Biochemist: The target is a MerR family helix-turn-helix regulatory protein from Tepidiphilus, possibly just one domain of it: MKTAIVVHCEWLGGERWLTLEELAQAAGASPSFVRTLWEEGLIEAGQVEAGAPRFEGVALERVRRMRRLMRDFEASFTAAAMMMELIDEIERLRRLLERAGIPWRDEP

The starting binder is a nanobody: EVQLVESGGGLVQPGGSLTLSCAASGSVSGIDIMAWYRQAPGKKRELVAGIIYSGVTVYMDSVKGRFTISRDNAKNSVYLQMNSLRAEDTAVYYCTALDLYRDTPGLDAYWGQGTLVTVSS

The predicted pose of the binder on its target:
Amino acid sequence: MKTAIVVHCEWLGGERWLTLEELAQAAGASPSFVRTLWEEGLIEAGQVEAGAPRFEGVALERVRRMRRLMRDFEASFTAAAMMMELIDEIERLRRLLERAGIPWRDEP
Amino acid sequence: EVQLVESGGGLVQPGGSLTLSCAASGSVSGIDIMAWYRQAPGKKRELVAGIIYSGVTVYMDSVKGRFTISRDNAKNSVYLQMNSLRAEDTAVYYCTALDLYRDTPGLDAYWGQGTLVTVSS
Repeated sequence: MKTAIVVHCEWLGGERWLTLEELAQAAGASPSFVRTLWEEGLIEAGQVEAGAPRFEGVALERVRRMRRLMRDFEASFTAAAMMMELIDEIERLRRLLERAGIPWRDEP
Repeated sequence: EVQLVESGGGLVQPGGSLTLSCAASGSVSGIDIMAWYRQAPGKKRELVAGIIYSGVTVYMDSVKGRFTISRDNAKNSVYLQMNSLRAEDTAVYYCTALDLYRDTPGLDAYWGQGTLVTVSS
């Protein structure tokens, strides 16, 4: 029943590292795009072994979001990076307000 | 469905100022980010400035110190104050709005029709 991408030990103990190639495949992006994100500091490796970065699941979300901004919002790489700063702040504020029981905004 | 209506464009001399306005209507409670893009003839669209509900902003380097983005959350409006205008600021300026999906890799992006700013002596 569960969707396709579950490696048998991937979430054992709550820690699973993806190689750059695995991250690219999971995000539907090229390895070169993912490498650029890492080199520019837009995603962070949780570990680097012999010069090879290893990534956690949060990096996957960031790669996907960068791709969406560049495709769907017509953002250049630099513009998408700037938008990621705003998105990160929105998510931080939403979490703070939810913990305080304050609606982020009215919904229709 | 979000509708965006821009105003405030026009002809201005170098060194002059203009204020662009954009009002959002429709399903506005879902808007996460409002922004201004511009497109000069023969060039790609570029992000000029963006702002979120709390007032946190971003600016492209070439406009920092000259342009100020602001928003009026009660009116669902965003403004771009443009000072010290230069010929290279000549472009069609587009108001944009972004609604972030929470549970799918996607977003709704909305665009206005654009307002022309011409900086010419």

Where does it sit?

Structural biologist: Against a helical, largely hydrophobic surface that includes the target's Phe73, Met82, Met83, Leu86 and Ile90, with charged residues around the rim. Numbering is sequential along each chain, with no antibody scheme. All structures and outcomes here are computed, and none is confirmed by experiment.

Biochemist: Each round mutates the best binder so far, the parent. Does Ile52 to Trp, with Val58 to Ile, strengthen binding?

Structural biologist: No, predicted binding gets far weaker. In the parent's CDR2, Ile52 rests on target Leu86, Glu89 and Ile90, and Val58 on target Met82 and Leu86. The variant cannot be placed reliably. Tryptophan may be too bulky here, though either mutation could be responsible.

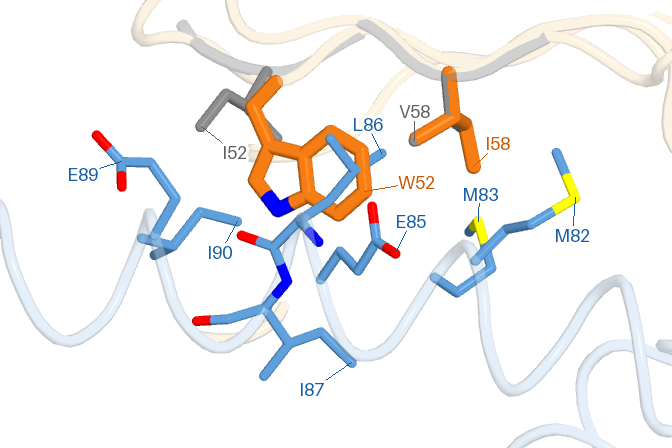
Ile52 to Trp and Val58 to Ile, laid onto the parent's pose near target Met82, Leu86 and Ile90, with old side chains gray, new ones orange and target residues blue. Only one of the repeated predictions is pictured each time, with dashes for its possible hydrogen bonds; the description keeps to bonds found in a majority of the models.

Biochemist: Does the variant with Val58 to Gly and Leu98 to Lys enhance binding?

Structural biologist: No, it reduces predicted binding, and no dependable pose emerges. Glycine removes the side chain that meets target Met82 and Leu86, while lysine puts a charge where CDR3 touches target Phe73. Both plausibly cost hydrophobic packing.

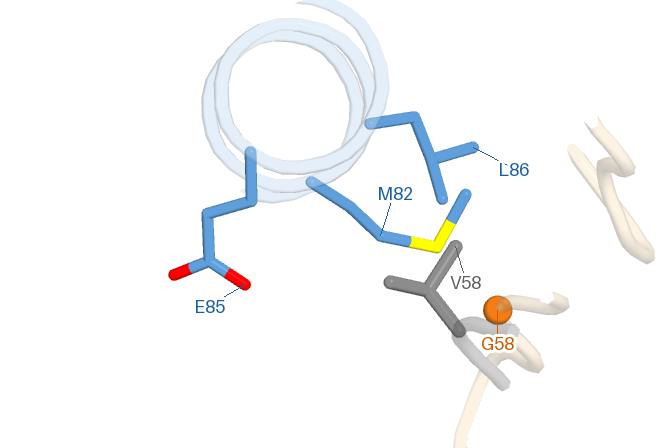
Val58 to Gly, beside target Met82, Glu85 and Leu86.

Biochemist: Would Ile52 to Thr strengthen the binder's grip?

Structural biologist: Yes, the modelled grip strengthens, and this becomes the parent. Threonine still meets target Leu86, Glu89 and Ile90, but the pose shifts. Binder Ile33 reaches target Ile87, and binder Arg45 and Leu100 gain backbone hydrogen bonds to target Glu74 and Arg94, respectively. A smaller, partly polar residue may suit this border between hydrophobic and charged surface.

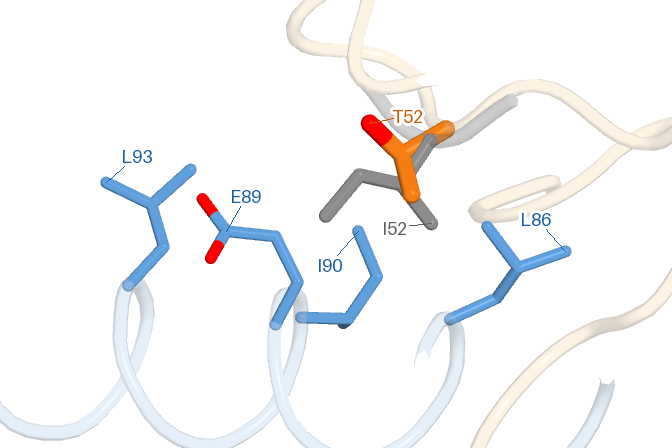
Ile52 to Thr, beside target Leu86, Glu89 and Ile90.

Biochemist: What would you anticipate from Ser29 to Ala with Val56 to Ile?

Structural biologist: A large predicted decline. The parent's Ser29, in CDR1, makes a backbone hydrogen bond to target Arg105, and its Val56 lies against target Glu89. The variant has no trustworthy pose, so contacts cannot explain why such modest mutations cost so much.

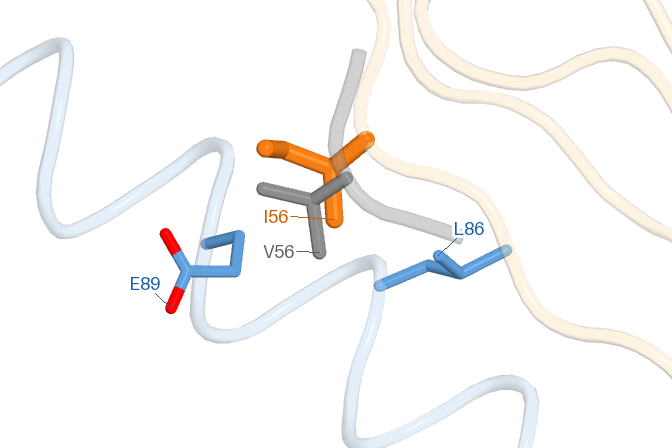
Val56 to Ile, near target Leu86 and Glu89.

Biochemist: Does Asp108 to Ile leave affinity intact?

Structural biologist: No, computed affinity drops. Asp108 in the parent's CDR3 forms a salt bridge with target Lys2, whereas uncharged isoleucine finds no lasting partner. The pose shifts, adding some packing on target Phe73 and Leu69 but losing contacts that include binder Arg45's bond to target Glu74. The charge pair probably helps hold this parent in place.

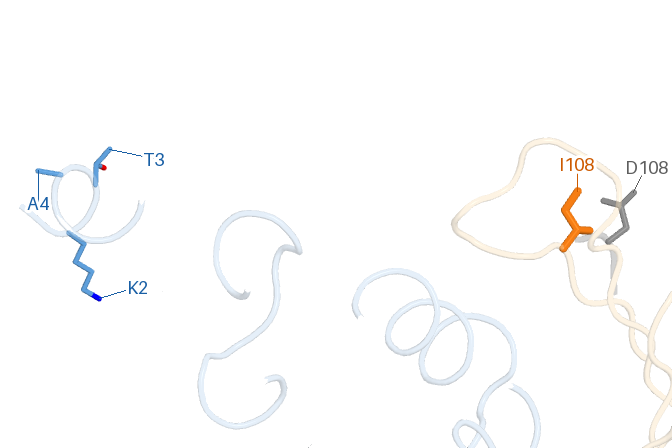
Asp108 to Ile, near target Lys2, Thr3 and Ala4.

Biochemist: Does Thr52 to Val strengthen binding?

Structural biologist: No, binding is predicted to weaken. Valine keeps target Glu89 and Ile90 but loses Leu86. It has nearly threonine's shape, with a methyl replacing the hydroxyl, which suggests that polarity matters here as well as size.

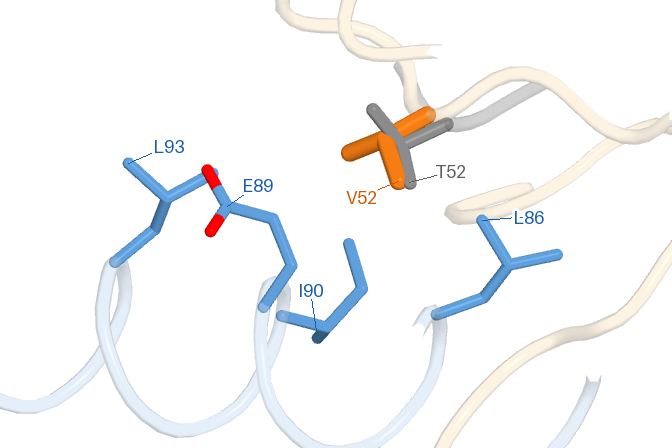
Thr52 to Val, beside target Leu86, Glu89 and Ile90.

Biochemist: Does combining Asp32 to Pro with Leu100 to Ile enhance binding?

Structural biologist: No, it reduces modelled binding. In CDR1, proline still touches target Ile90 but gives up aspartate's salt bridges to target Arg94 and Arg105. In CDR3, isoleucine keeps leucine's contacts with target Ile87, Ile90 and Arg94. That points toward the lost charge, although neither mutation is tested alone.

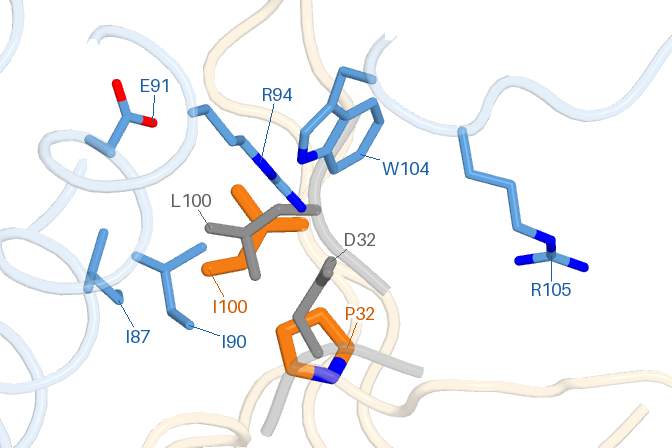
Asp32 to Pro and Leu100 to Ile, among target Ile87, Ile90, Arg94 and Arg105.

Biochemist: Would Ser29 to Asp with Leu107 to Trp tighten the grip?

Structural biologist: Yes, predicted binding strengthens, and both pass into the parent. Binder Leu107 lies against target Ile5 and Ile87. Tryptophan leaves Ile5, keeps Ile87 and spreads across target Arg65, Arg68 and Leu69, with a backbone hydrogen bond to Arg68. Its broad ring plausibly suits those long side chains. Binder Asp29 retains the backbone bond to target Arg105 and brings a complementary charge, though binder Asp32 loses its bridge to that arginine. The credit cannot be divided between the mutations.

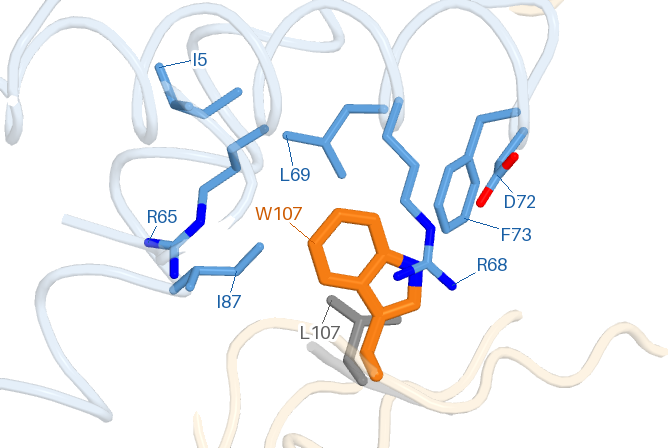
Leu107 to Trp, among target Ile5, Arg65, Arg68, Leu69 and Ile87.

Biochemist: What would you expect from Tyr59 to Ile with Leu98 to Met?

Structural biologist: A predicted improvement, making this the parent. Binder position 59 only grazes target Met82 either way. At binder position 98, methionine keeps target Phe73 and Ile87 but loses Met83, and nearby binder Arg102 gains a salt bridge to target Asp106. A flexible side chain may let CDR3 settle better, but the contacts do not single out either mutation.

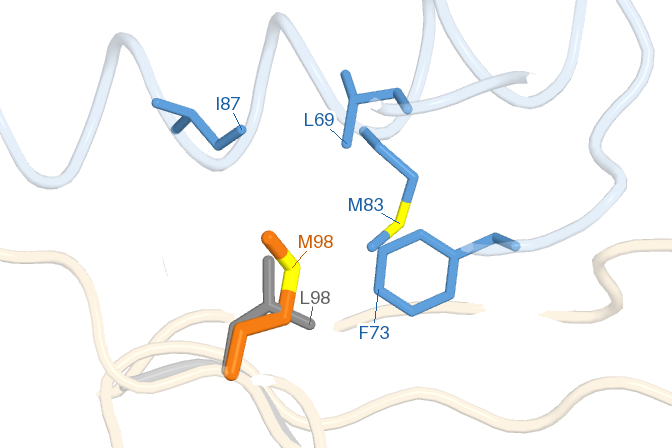
Leu98 to Met, near target Phe73, Met83 and Ile87.

Biochemist: Does affinity stay intact with Gly50 to Leu and Val58 to Asn?

Structural biologist: No, computed affinity drops sharply. Binder Gly50 hardly reaches target Leu86, while leucine presses on both it and Met82. Binder Asn58 loses that same Leu86, and binder Ile33 loses target Leu86 and Ile87. Added bulk may displace useful packing, and a polar amide may suit this patch poorly.

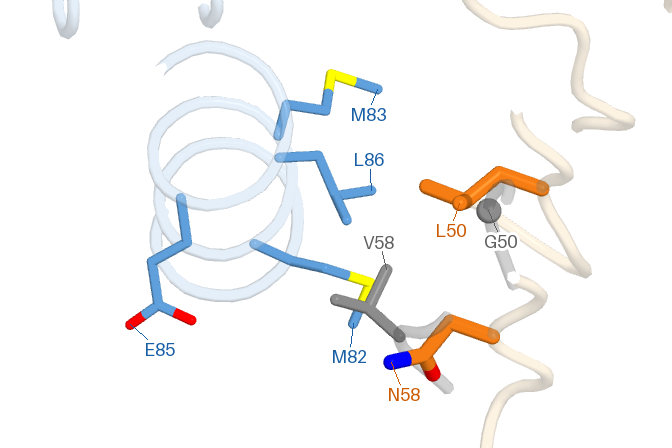
Gly50 to Leu and Val58 to Asn, beside target Met82 and Leu86.

Biochemist: Does Val56 to Asn with Thr96 to Ser strengthen binding?

Structural biologist: No, modelled binding gets weaker. The new residues still touch target Glu89 and Phe73, respectively, but binder Thr52 loses target Glu89, and binder Asp29 and Arg102 lose target Asp106. The cost may therefore be indirect.

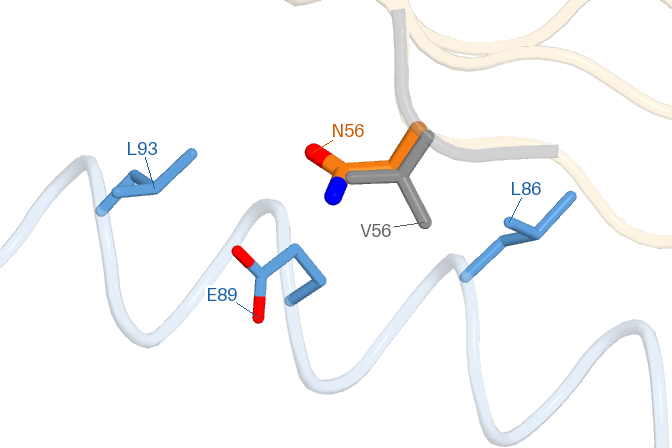
Val56 to Asn, near target Leu86, Glu89 and Leu93.

Biochemist: Does the variant with Met98 to Val and Arg102 to Gln enhance binding?

Structural biologist: No, it is expected to reduce binding. The shorter valine keeps target Phe73 but no longer reaches Ile87. Glutamine lies against target Trp104, giving up arginine's packing on target Arg94 and its bridge to Asp106. Lost reach, lost charge or both could explain it.

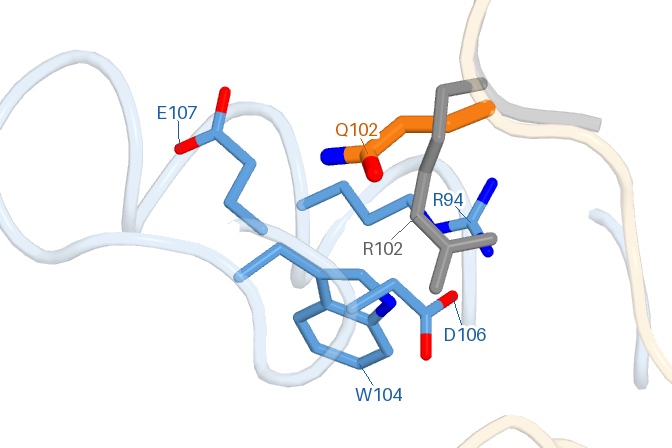
Arg102 to Gln, near target Arg94, Trp104 and Asp106.

Biochemist: Would Met98 to Phe with Arg102 to Thr strengthen the grip?

Structural biologist: No, it greatly weakens the predicted grip. Phenylalanine touches target Phe73 and Met83 but misses Ile87, while threonine only brushes target Arg94 and forms no salt bridge. Binder Trp107 also loses a hydrogen bond to target Asp72, so the pair may disturb CDR3 more widely.

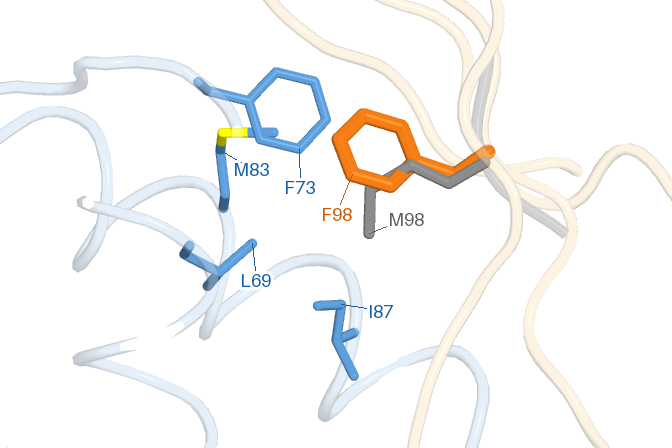
Met98 to Phe, near target Phe73, Met83 and Ile87.

Biochemist: What would you anticipate from Ile31 to Val with Asp32 to Gly?

Structural biologist: A decline in computed binding. Valine preserves the backbone hydrogen bond to target Arg105, but glycine loses the salt bridge to target Arg94 and most contact with Ile90. Binder Arg102 loses its bridge too. As in the proline round, removing the aspartate is the likelier cause, though it is not isolated.

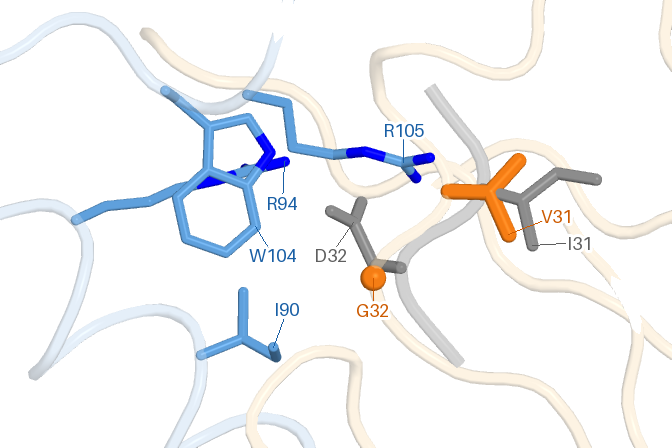
Ile31 to Val and Asp32 to Gly, near target Ile90, Arg94 and Arg105.

Biochemist: Does Ile33 to Trp with Pro105 to Lys leave affinity intact?

Structural biologist: No, predicted affinity falls steeply. Binder Ile33 fits against target Leu86, Ile87 and Ile90, whereas tryptophan meets Met83 and Leu86, and binder Leu47 loses target Met82 and Met83. Lysine trades proline's contact with target Glu61 for a bridge to Glu91, but sits near target Arg65 and Arg95. Crowding and charge repulsion are both plausible.

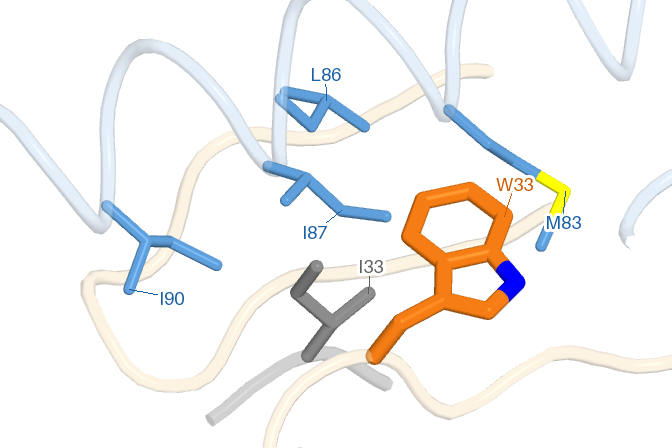
Ile33 to Trp, among target Met83, Leu86, Ile87 and Ile90.

Biochemist: Does Tyr53 to Phe strengthen binding?

Structural biologist: No, predicted binding stays about the same, so the parent keeps tyrosine. Without its hydroxyl, this CDR2 ring touches target Ile90, Leu93 and Trp104 as well as Arg105. Binder Arg102 loses its bridge to target Asp106, perhaps offsetting the added packing.

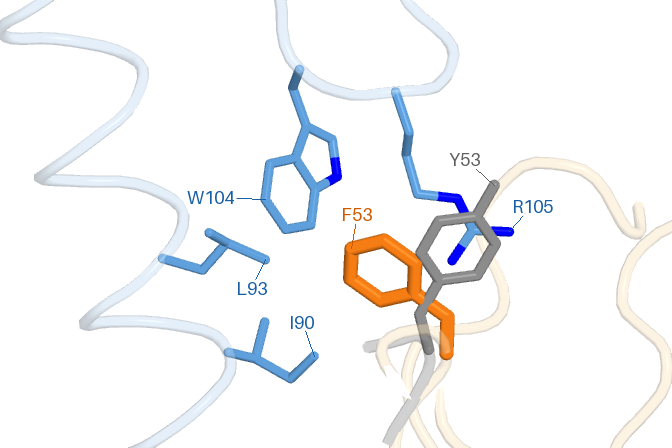
Tyr53 to Phe, among target Ile90, Leu93, Trp104 and Arg105.

Biochemist: Which design ranks best overall?

Structural biologist: The one carrying Ser29 to Asp, Ile52 to Thr, Tyr59 to Ile, Leu98 to Met and Leu107 to Trp. It is predicted to bind far better than the start, with a confidently modelled interface: EVQLVESGGGLVQPGGSLTLSCAASGSVDGIDIMAWYRQAPGKKRELVAGITYSGVTVIMDSVKGRFTISRDNAKNSVYLQMNSLRAEDTAVYYCTAMDLYRDTPGWDAYWGQGTLVTVSS

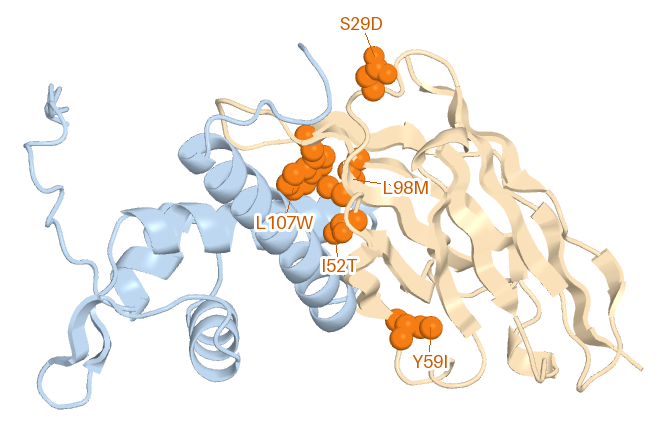
The whole final complex, with the target pale blue, the binder pale orange and side chains that differ from the start as orange spheres.

Biochemist: What does this target want from a binder?

Structural biologist: The predictions favor moderately sized hydrophobic residues at binder positions 33, 47, 58 and 100, covering the target helix from Met82 to Ile90, while binder Tyr37, Met98 and Trp111 gather around target Phe73. Small, polar Thr52 is the binder's clearest preference, since single mutations isolate it. Its broad Trp107 and flexible Met98 are favored too, though each arrives with a partner mutation. At the rim, the predictions favor binder Asp32 facing target Arg94, binder Arg102 facing target Asp106, and CDR1 backbone bonds to target Arg105.

Mostly on the evidence of paired mutations, they argue against extra bulk at binder positions 33, 50 and 52, replacing the valines at 56 and 58, a charged, short or aromatic residue at 98, and removing the charges at 32 and 102.